# Designing a minibinder for a Candida auris cell wall protein

The target is a cell wall protein from the fungus Candida auris, and the sequence used may be just one domain of it.

Target sequence: MKFPILTLLAGAAVAAETLNLQVVSDNEDLNGKGIQALHEGAGFAYFNVIDQLGQEFTYDADKKLLYQKEGSYLANVGDMFDFLAIGGAVTPGQVIFNEKGELDIGKQVYACKNVNDPYHYFDSSYGLLLHAPNESCVKVALKNVGASSHDKSATGAIYSD

Starting binder, 63 residues: MSEEEEREELVEEFREFYREFFKGLNKRVLKISAKNPELAEVLFNQLDDIEEFFDFIFEQIEQ

The site spans strands and loops, including target H39 to F44, S72 to L74, F81, G88 to P92, P118 and Y119. Two binder helices face it. All structures and changes in binding described here are computed predictions, unconfirmed by measurement. Each trial modifies the best design so far, called the incumbent, and substitutions always refer to the binder.

## Trial 1

Problem: What does E51->D do in helix 2?

Solution: It scores above the starting design and becomes the incumbent. Glutamate lay against target A42 and G43, hydrogen bonding to the G43 backbone, whereas the shorter aspartate only grazes them. These diminished contacts do not explain the gain.

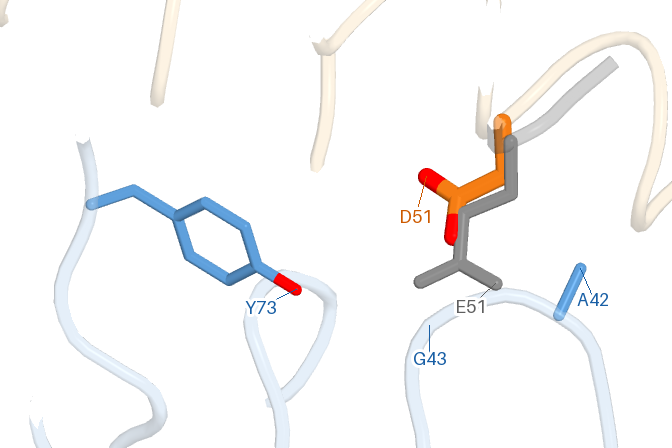
E51->D near target A42, G43 and Y73, with the old side chain gray, the new one orange and target residues blue. Here and below, any dashes link polar atoms that lie close in one sampled model; some don't hold up in repeat predictions, and the text doesn't count them.

## Trial 2

Problem: How does L30->M fare in helix 1?

Solution: It scores level with the incumbent, so leucine stays. Both side chains rest on target F81 and P118, suggesting that either flexible methionine or branched leucine suits this nonpolar patch.

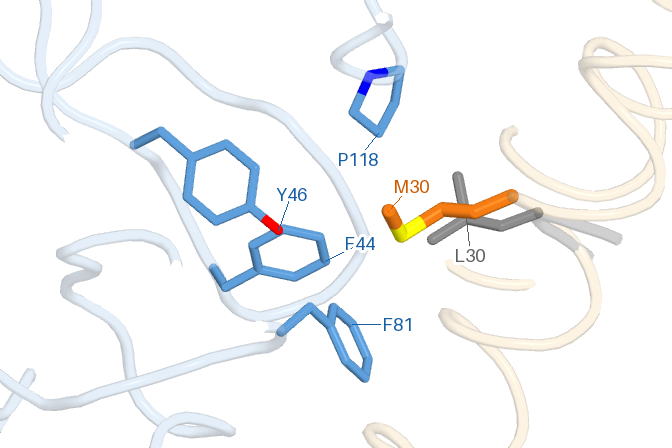
L30->M beside target F44, Y46, F81 and P118.

## Trial 3

Problem: What follows from Y18->Q in helix 1?

Solution: The variant scores below the incumbent and is dropped. Tyrosine covered target G88 and A89, and with glutamine the binder has no reliable placement. This version of the interface may depend on the ring's broad surface.

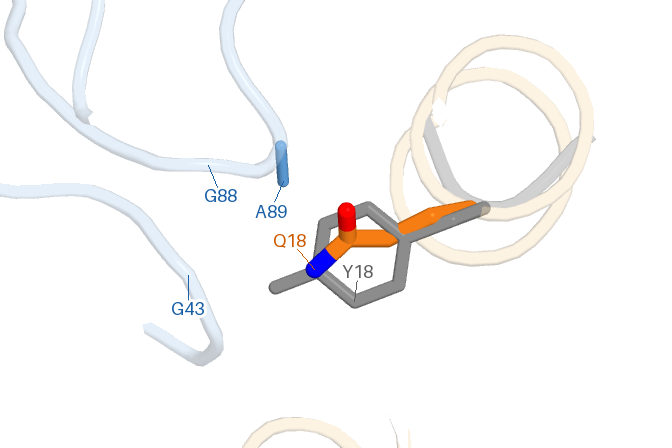
Y18->Q near target G43, G88 and A89.

## Trial 4

Problem: What is the effect of R15->Y in helix 1?

Solution: It scores below the incumbent, and arginine remains. Arginine leaned on target Y73, while tyrosine instead hydrogen bonds to the backbone of target L74. A rigid ring may fit this spot less easily than a flexible chain.

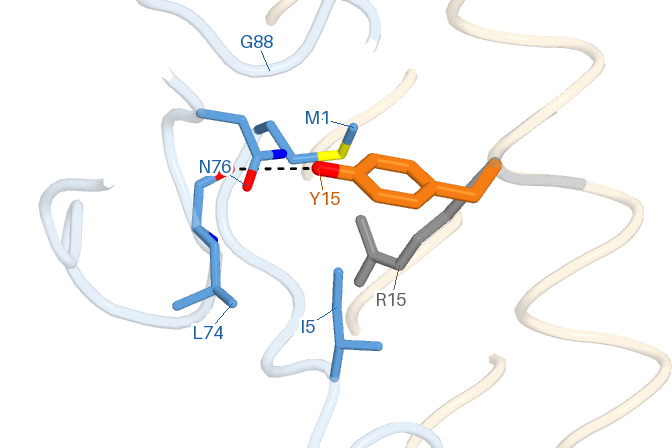
R15->Y near target L74, N76 and G88, with the old binder superimposed on the new pose.

## Trial 5

Problem: How does R19->M/K27->Y/D51->L compare?

Solution: The combination falls far below the incumbent and is discarded. In helix 1, R19 had touched target A89 and P92, and K27 target F81; D51 made little contact. All three charges disappear and no dependable pose emerges, but no single substitution can be blamed.

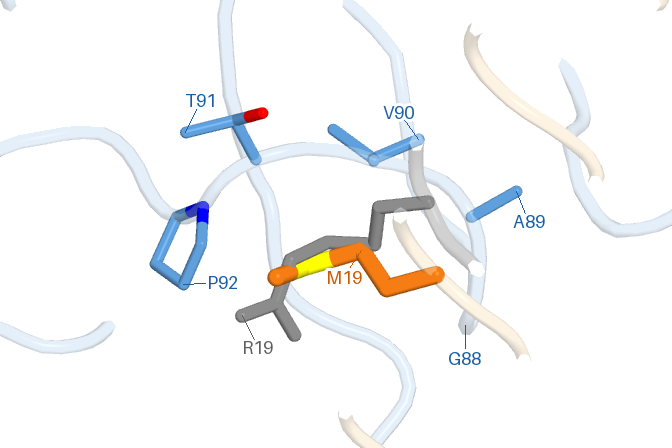
R19->M beside target G88 to P92.

## Trial 6

Problem: What happens with K27->R?

Solution: The score is about the same, and lysine stays. Both residues lie against target F81, probably because each offers the ring a long hydrocarbon stem ending in a positive charge.

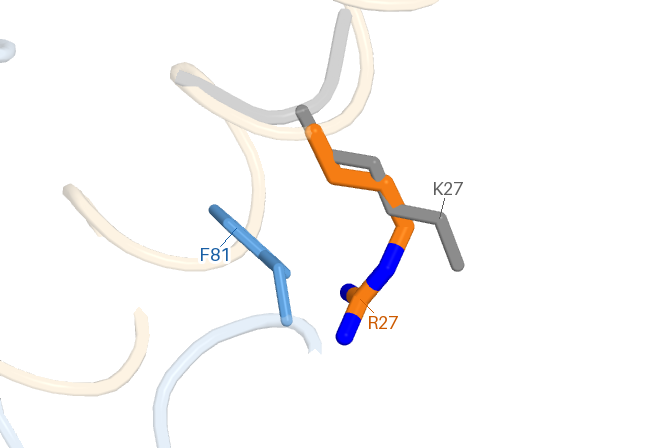
K27->R beside target F81.

## Trial 7

Problem: What does R15->Q/S33->R/F44->D bring?

Solution: This set scores above the incumbent and replaces it. Q15 keeps the contact with target Y73. In helix 1, S33 had no consistent partner, but R33 reaches target P118 and hydrogen bonds to its backbone. In helix 2, binder F44 gives up P118, and D44 just brushes target Y119. Arginine's reach may help, though its contribution is not isolated.

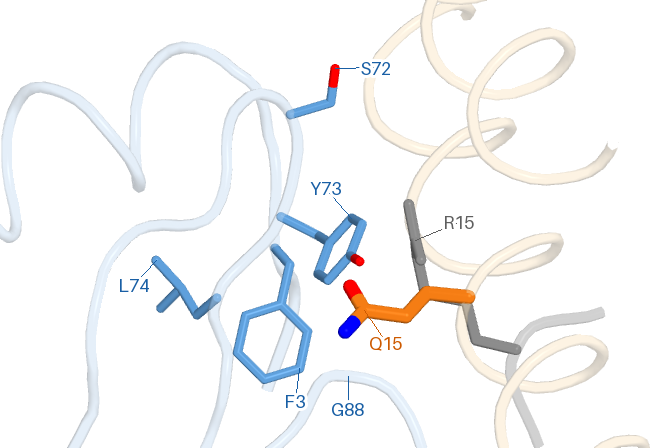
R15->Q near target S72, Y73, L74 and G88.

## Trial 8

Problem: Where does F22->I in helix 1 leave the design?

Solution: It scores below the incumbent and is set aside. Isoleucine retains phenylalanine's contact with target A42 and adds A89, but binder D48 loses its hydrogen bond to target H39. A flat ring may seat the helices better against these small residues.

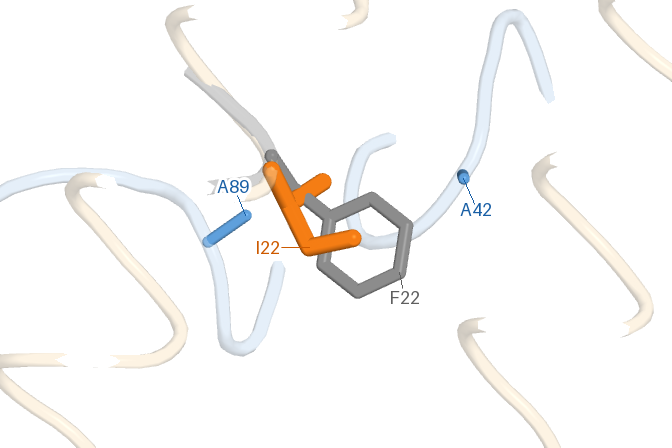
F22->I beside target A42 and A89.

## Trial 9

Problem: What comes of Y18->Q/K27->I/D44->I?

Solution: The trio scores below the incumbent and is not kept. Q18 trades tyrosine's contacts with target G88 and A89 for a hydrogen bond to Y73. I27 still meets target F81, and I44 settles against target Y119. Binder R19 loses target V90 and T91, which may matter, but the substitutions' effects cannot be separated.

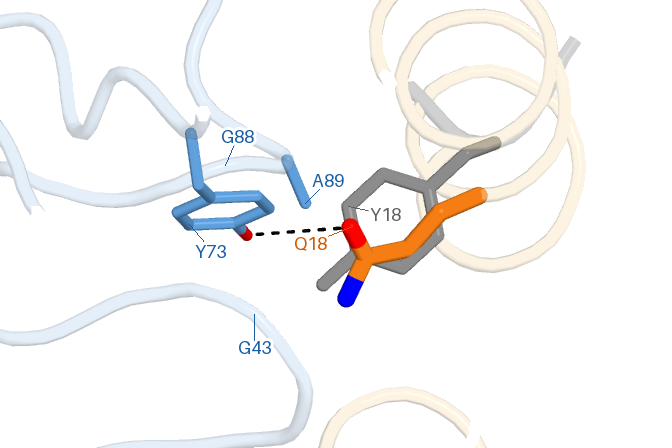
Y18->Q near target G43, Y73, G88 and A89.

## Trial 10

Problem: How does E8->F/R19->K/L47->Q perform?

Solution: It scores far below the incumbent, which stands. E8 had no regular contact, L47 hardly reached target A42, and R19 lay along target A89, V90 and T91. The new pose is uncertain. Lysine preserves the charge without arginine's flat tip, a possible cause, though its companions could also be responsible.

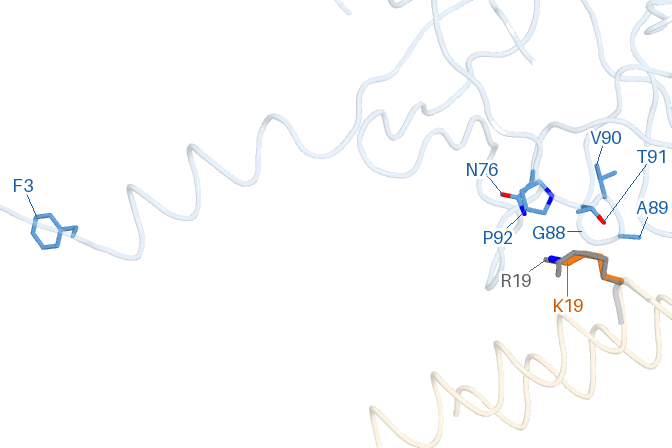
R19->K near target N76 and G88 to P92.

## Trial 11

Problem: What results from Q15->M/R33->L/L47->Y?

Solution: The variant lands far below the incumbent and is rejected. Q15 had touched target Y73, R33 had bonded to the backbone of target P118, and L47 was peripheral. No convincing pose remains. Leucine's side chain cannot make arginine's hydrogen bond, but that is only one candidate explanation.

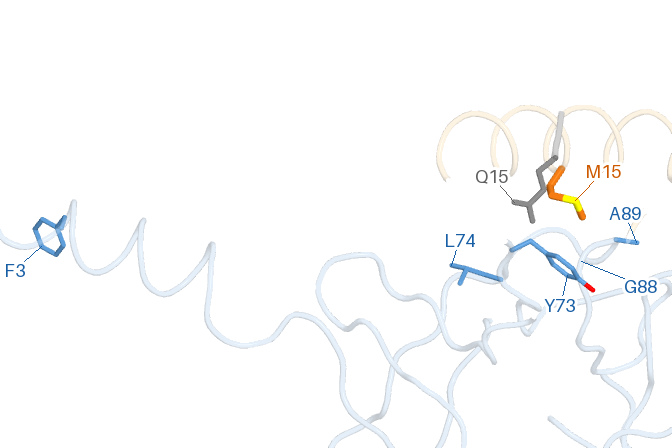
Q15->M near target Y73, L74, G88 and A89.

## Trial 12

Problem: What does D55->K do in helix 2?

Solution: It scores above the incumbent and is carried forward. Aspartate scarcely reached target Y73, whereas lysine lies against it. Binder Y18 also gains contact and a hydrogen bond with Y73, while Q15 lets go. Lysine's length and positive charge plausibly suit this aromatic ring, which has acidic target E70 nearby.

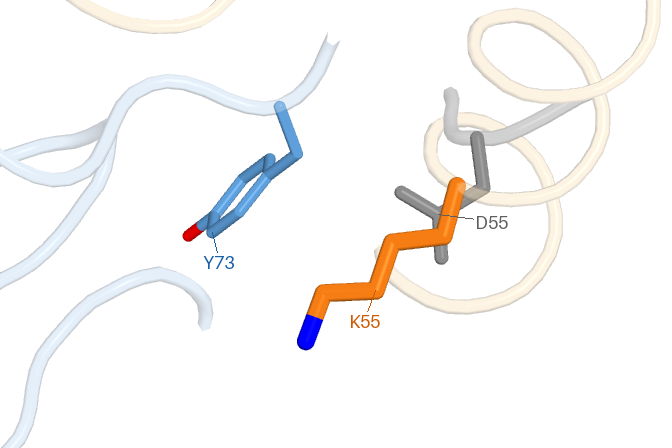
D55->K beside target Y73.

## Trial 13

Problem: How does Y18->Q fare in the present incumbent?

Solution: This time it scores above the incumbent and takes over. Tyrosine touched target G43, Y73 and G88; glutamine keeps the Y73 hydrogen bond and the G88 contact with less bulk. Binder F22 gains target A89, and L30 regains target P118. Substitutions adopted since trial 3, perhaps including K55, seem to have made the ring dispensable.

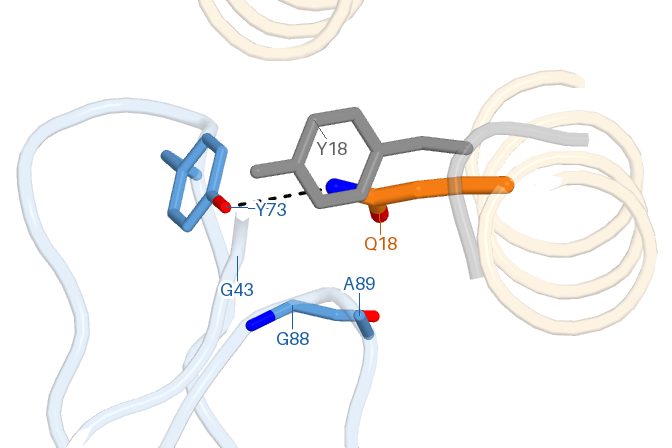
Y18->Q among target G43, Y73, G88 and A89.

## Trial 14

Problem: What is the effect of Q18->N?

Solution: It scores far below the incumbent, so glutamine stays. Asparagine, one carbon shorter, hydrogen bonds to the backbone of target G88 instead of to Y73. Binder D51 also loses the hydrogen bond it has by now formed with Y73. The amide apparently needs glutamine's reach.

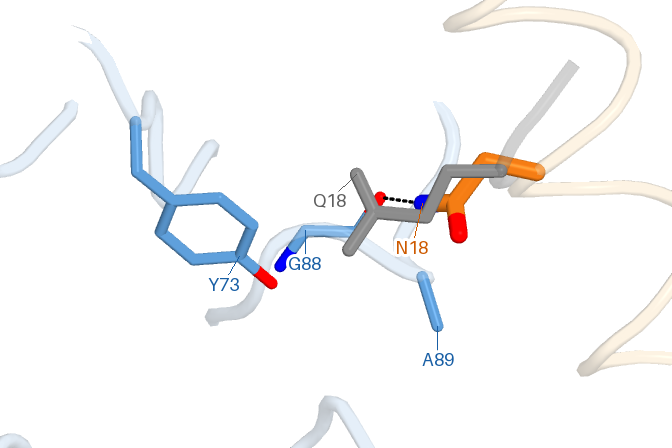
Q18->N near target Y73, G88 and A89.

## Trial 15

Problem: What happens with A34->K/D48->S/F58->Y?

Solution: Together they score above the incumbent, and all are adopted. Position 34 has no stable target contact before or after. In helix 2, S48 touches target A42 more lightly than aspartate did, and Y58 keeps phenylalanine's contacts with target S72 and Y73. Binder R33 regains its bond to the target P118 backbone, and D44 nestles against target Y119. These indirect gains may contribute, but cannot be traced to one substitution.

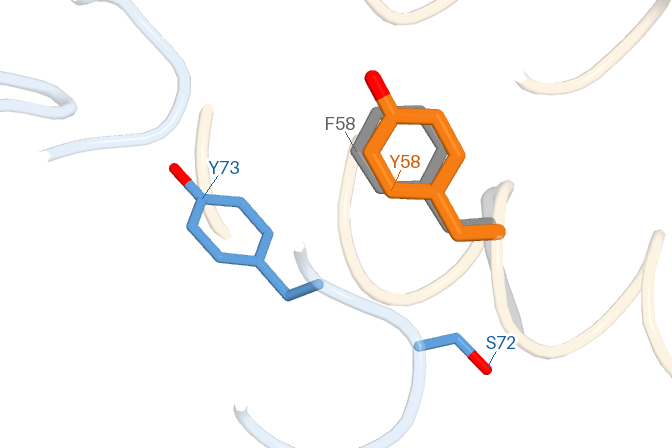
F58->Y beside target S72 and Y73.

## Trial 16

Problem: How does Q18->R compare?

Solution: Arginine scores far below the incumbent and is dropped. It keeps glutamine's hydrogen bond to target Y73 and adds one to the G88 backbone. However, binder D51 loses Y73, and D44 loses its packing on target Y119. The longer, charged side chain may gain locally at its neighbours' expense.

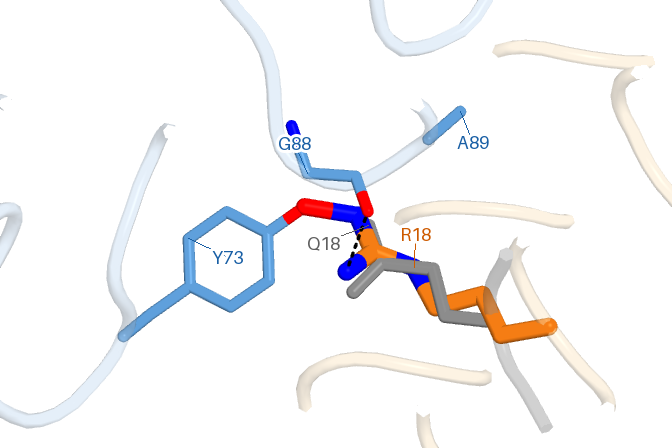
Q18->R near target Y73, G88 and A89.

## Trial 17

Problem: What follows from Q15->F?

Solution: The score drops far below the incumbent's, and glutamine remains. Q15 only skimmed target L74, while phenylalanine presses on both Y73 and L74, and binder D51 stops packing on Y73. As with tyrosine in trial 4, a ring here may disturb the fit despite making contacts of its own.

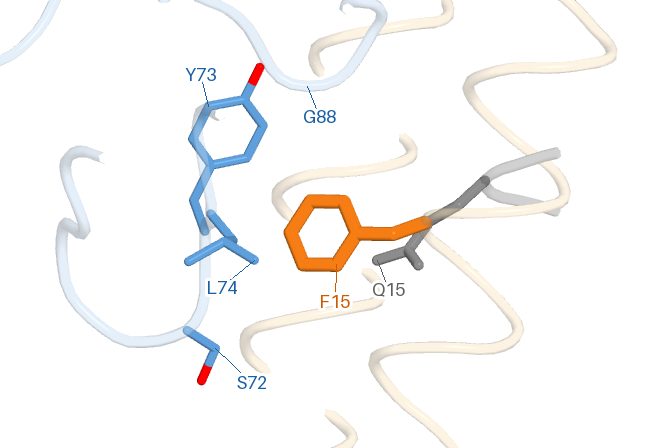
Q15->F near target S72, Y73, L74 and G88.

## Trial 18

Problem: What does R19->S do?

Solution: It scores below the incumbent and is not retained. Arginine stretched along target A89, V90, T91 and P92, but serine reaches only T91. Binder R33 also loses its bond to the target P118 backbone. Serine is probably too short to cover the loop.

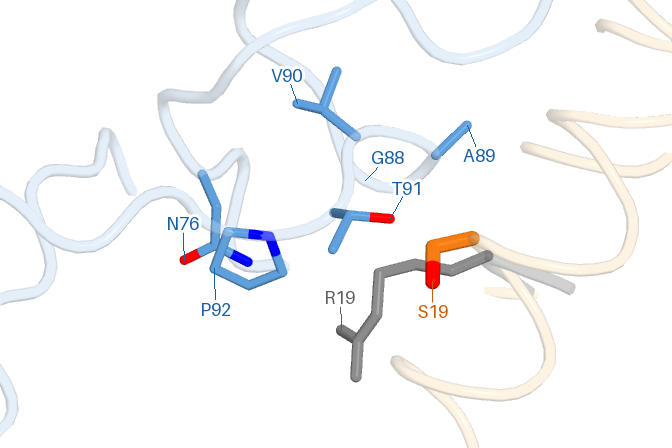
R19->S near target N76 and G88 to P92.

## Trial 19

Problem: How does F22->M/D44->L/E59->L fare?

Solution: It scores far below the incumbent and is discarded. F22 had rested on target A42 and A89, and E59 was marginal. D44 had come to hydrogen bond with target H39, Y119 and the A42 backbone, which leucine's side chain cannot do. The variant has no trustworthy pose; losing that network is a plausible cause, though it is not tested alone.

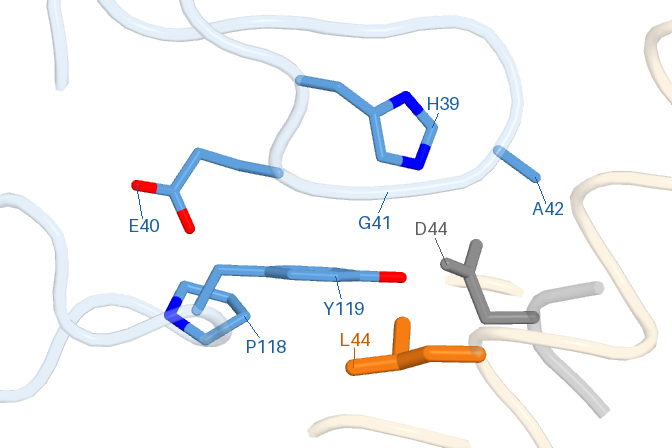
D44->L near target H39 to A42, P118 and Y119.

## The resulting design

The best design comes from trial 15 and scores far above the start, with a confidently predicted interface. It carries R15->Q/Y18->Q/S33->R/A34->K/F44->D/D48->S/E51->D/D55->K/F58->Y.

Final sequence: MSEEEEREELVEEFQEFQREFFKGLNKRVLKIRKKNPELAEVLDNQLSDIDEFFKFIYEQIEQ

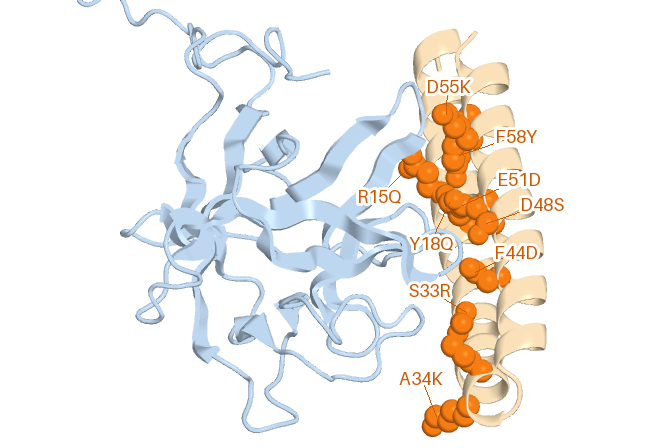
The final complex, with the target pale blue, the binder pale orange and side chains that differ from the start as orange spheres.

## What the target wants from a binder

The predictions favor surrounding target Y73 with complementary side chains. Binder Q18 and D51 hydrogen bond to it, Y58 sets a ring against it, and K55 lies alongside while forming a salt bridge with target E70. Binder E62 adds a hydrogen bond to neighbouring target S72. Glutamine is favored at binder position 18 only in the later designs, where both asparagine and arginine score far below it.

Along helix 1, the models favor a long arginine at 19 over the target's A89 to P92 loop and an aromatic ring at 22 against target A42 and A89. Binder N26 bonds to the A42 backbone throughout the comparison of starting and final designs, though it is never varied. Target F81 accepts lysine or arginine at binder position 27, and leucine or methionine at 30.

Near target P118 and Y119, the favored design uses hydrogen bonds from binder R33 and D44. Nonpolar replacements there score lower, although they are tested only in combinations.

The predictions argue against rings at binder position 15, serine at 19 and isoleucine at 22. They also discourage adding contacts at one position while loosening those around it.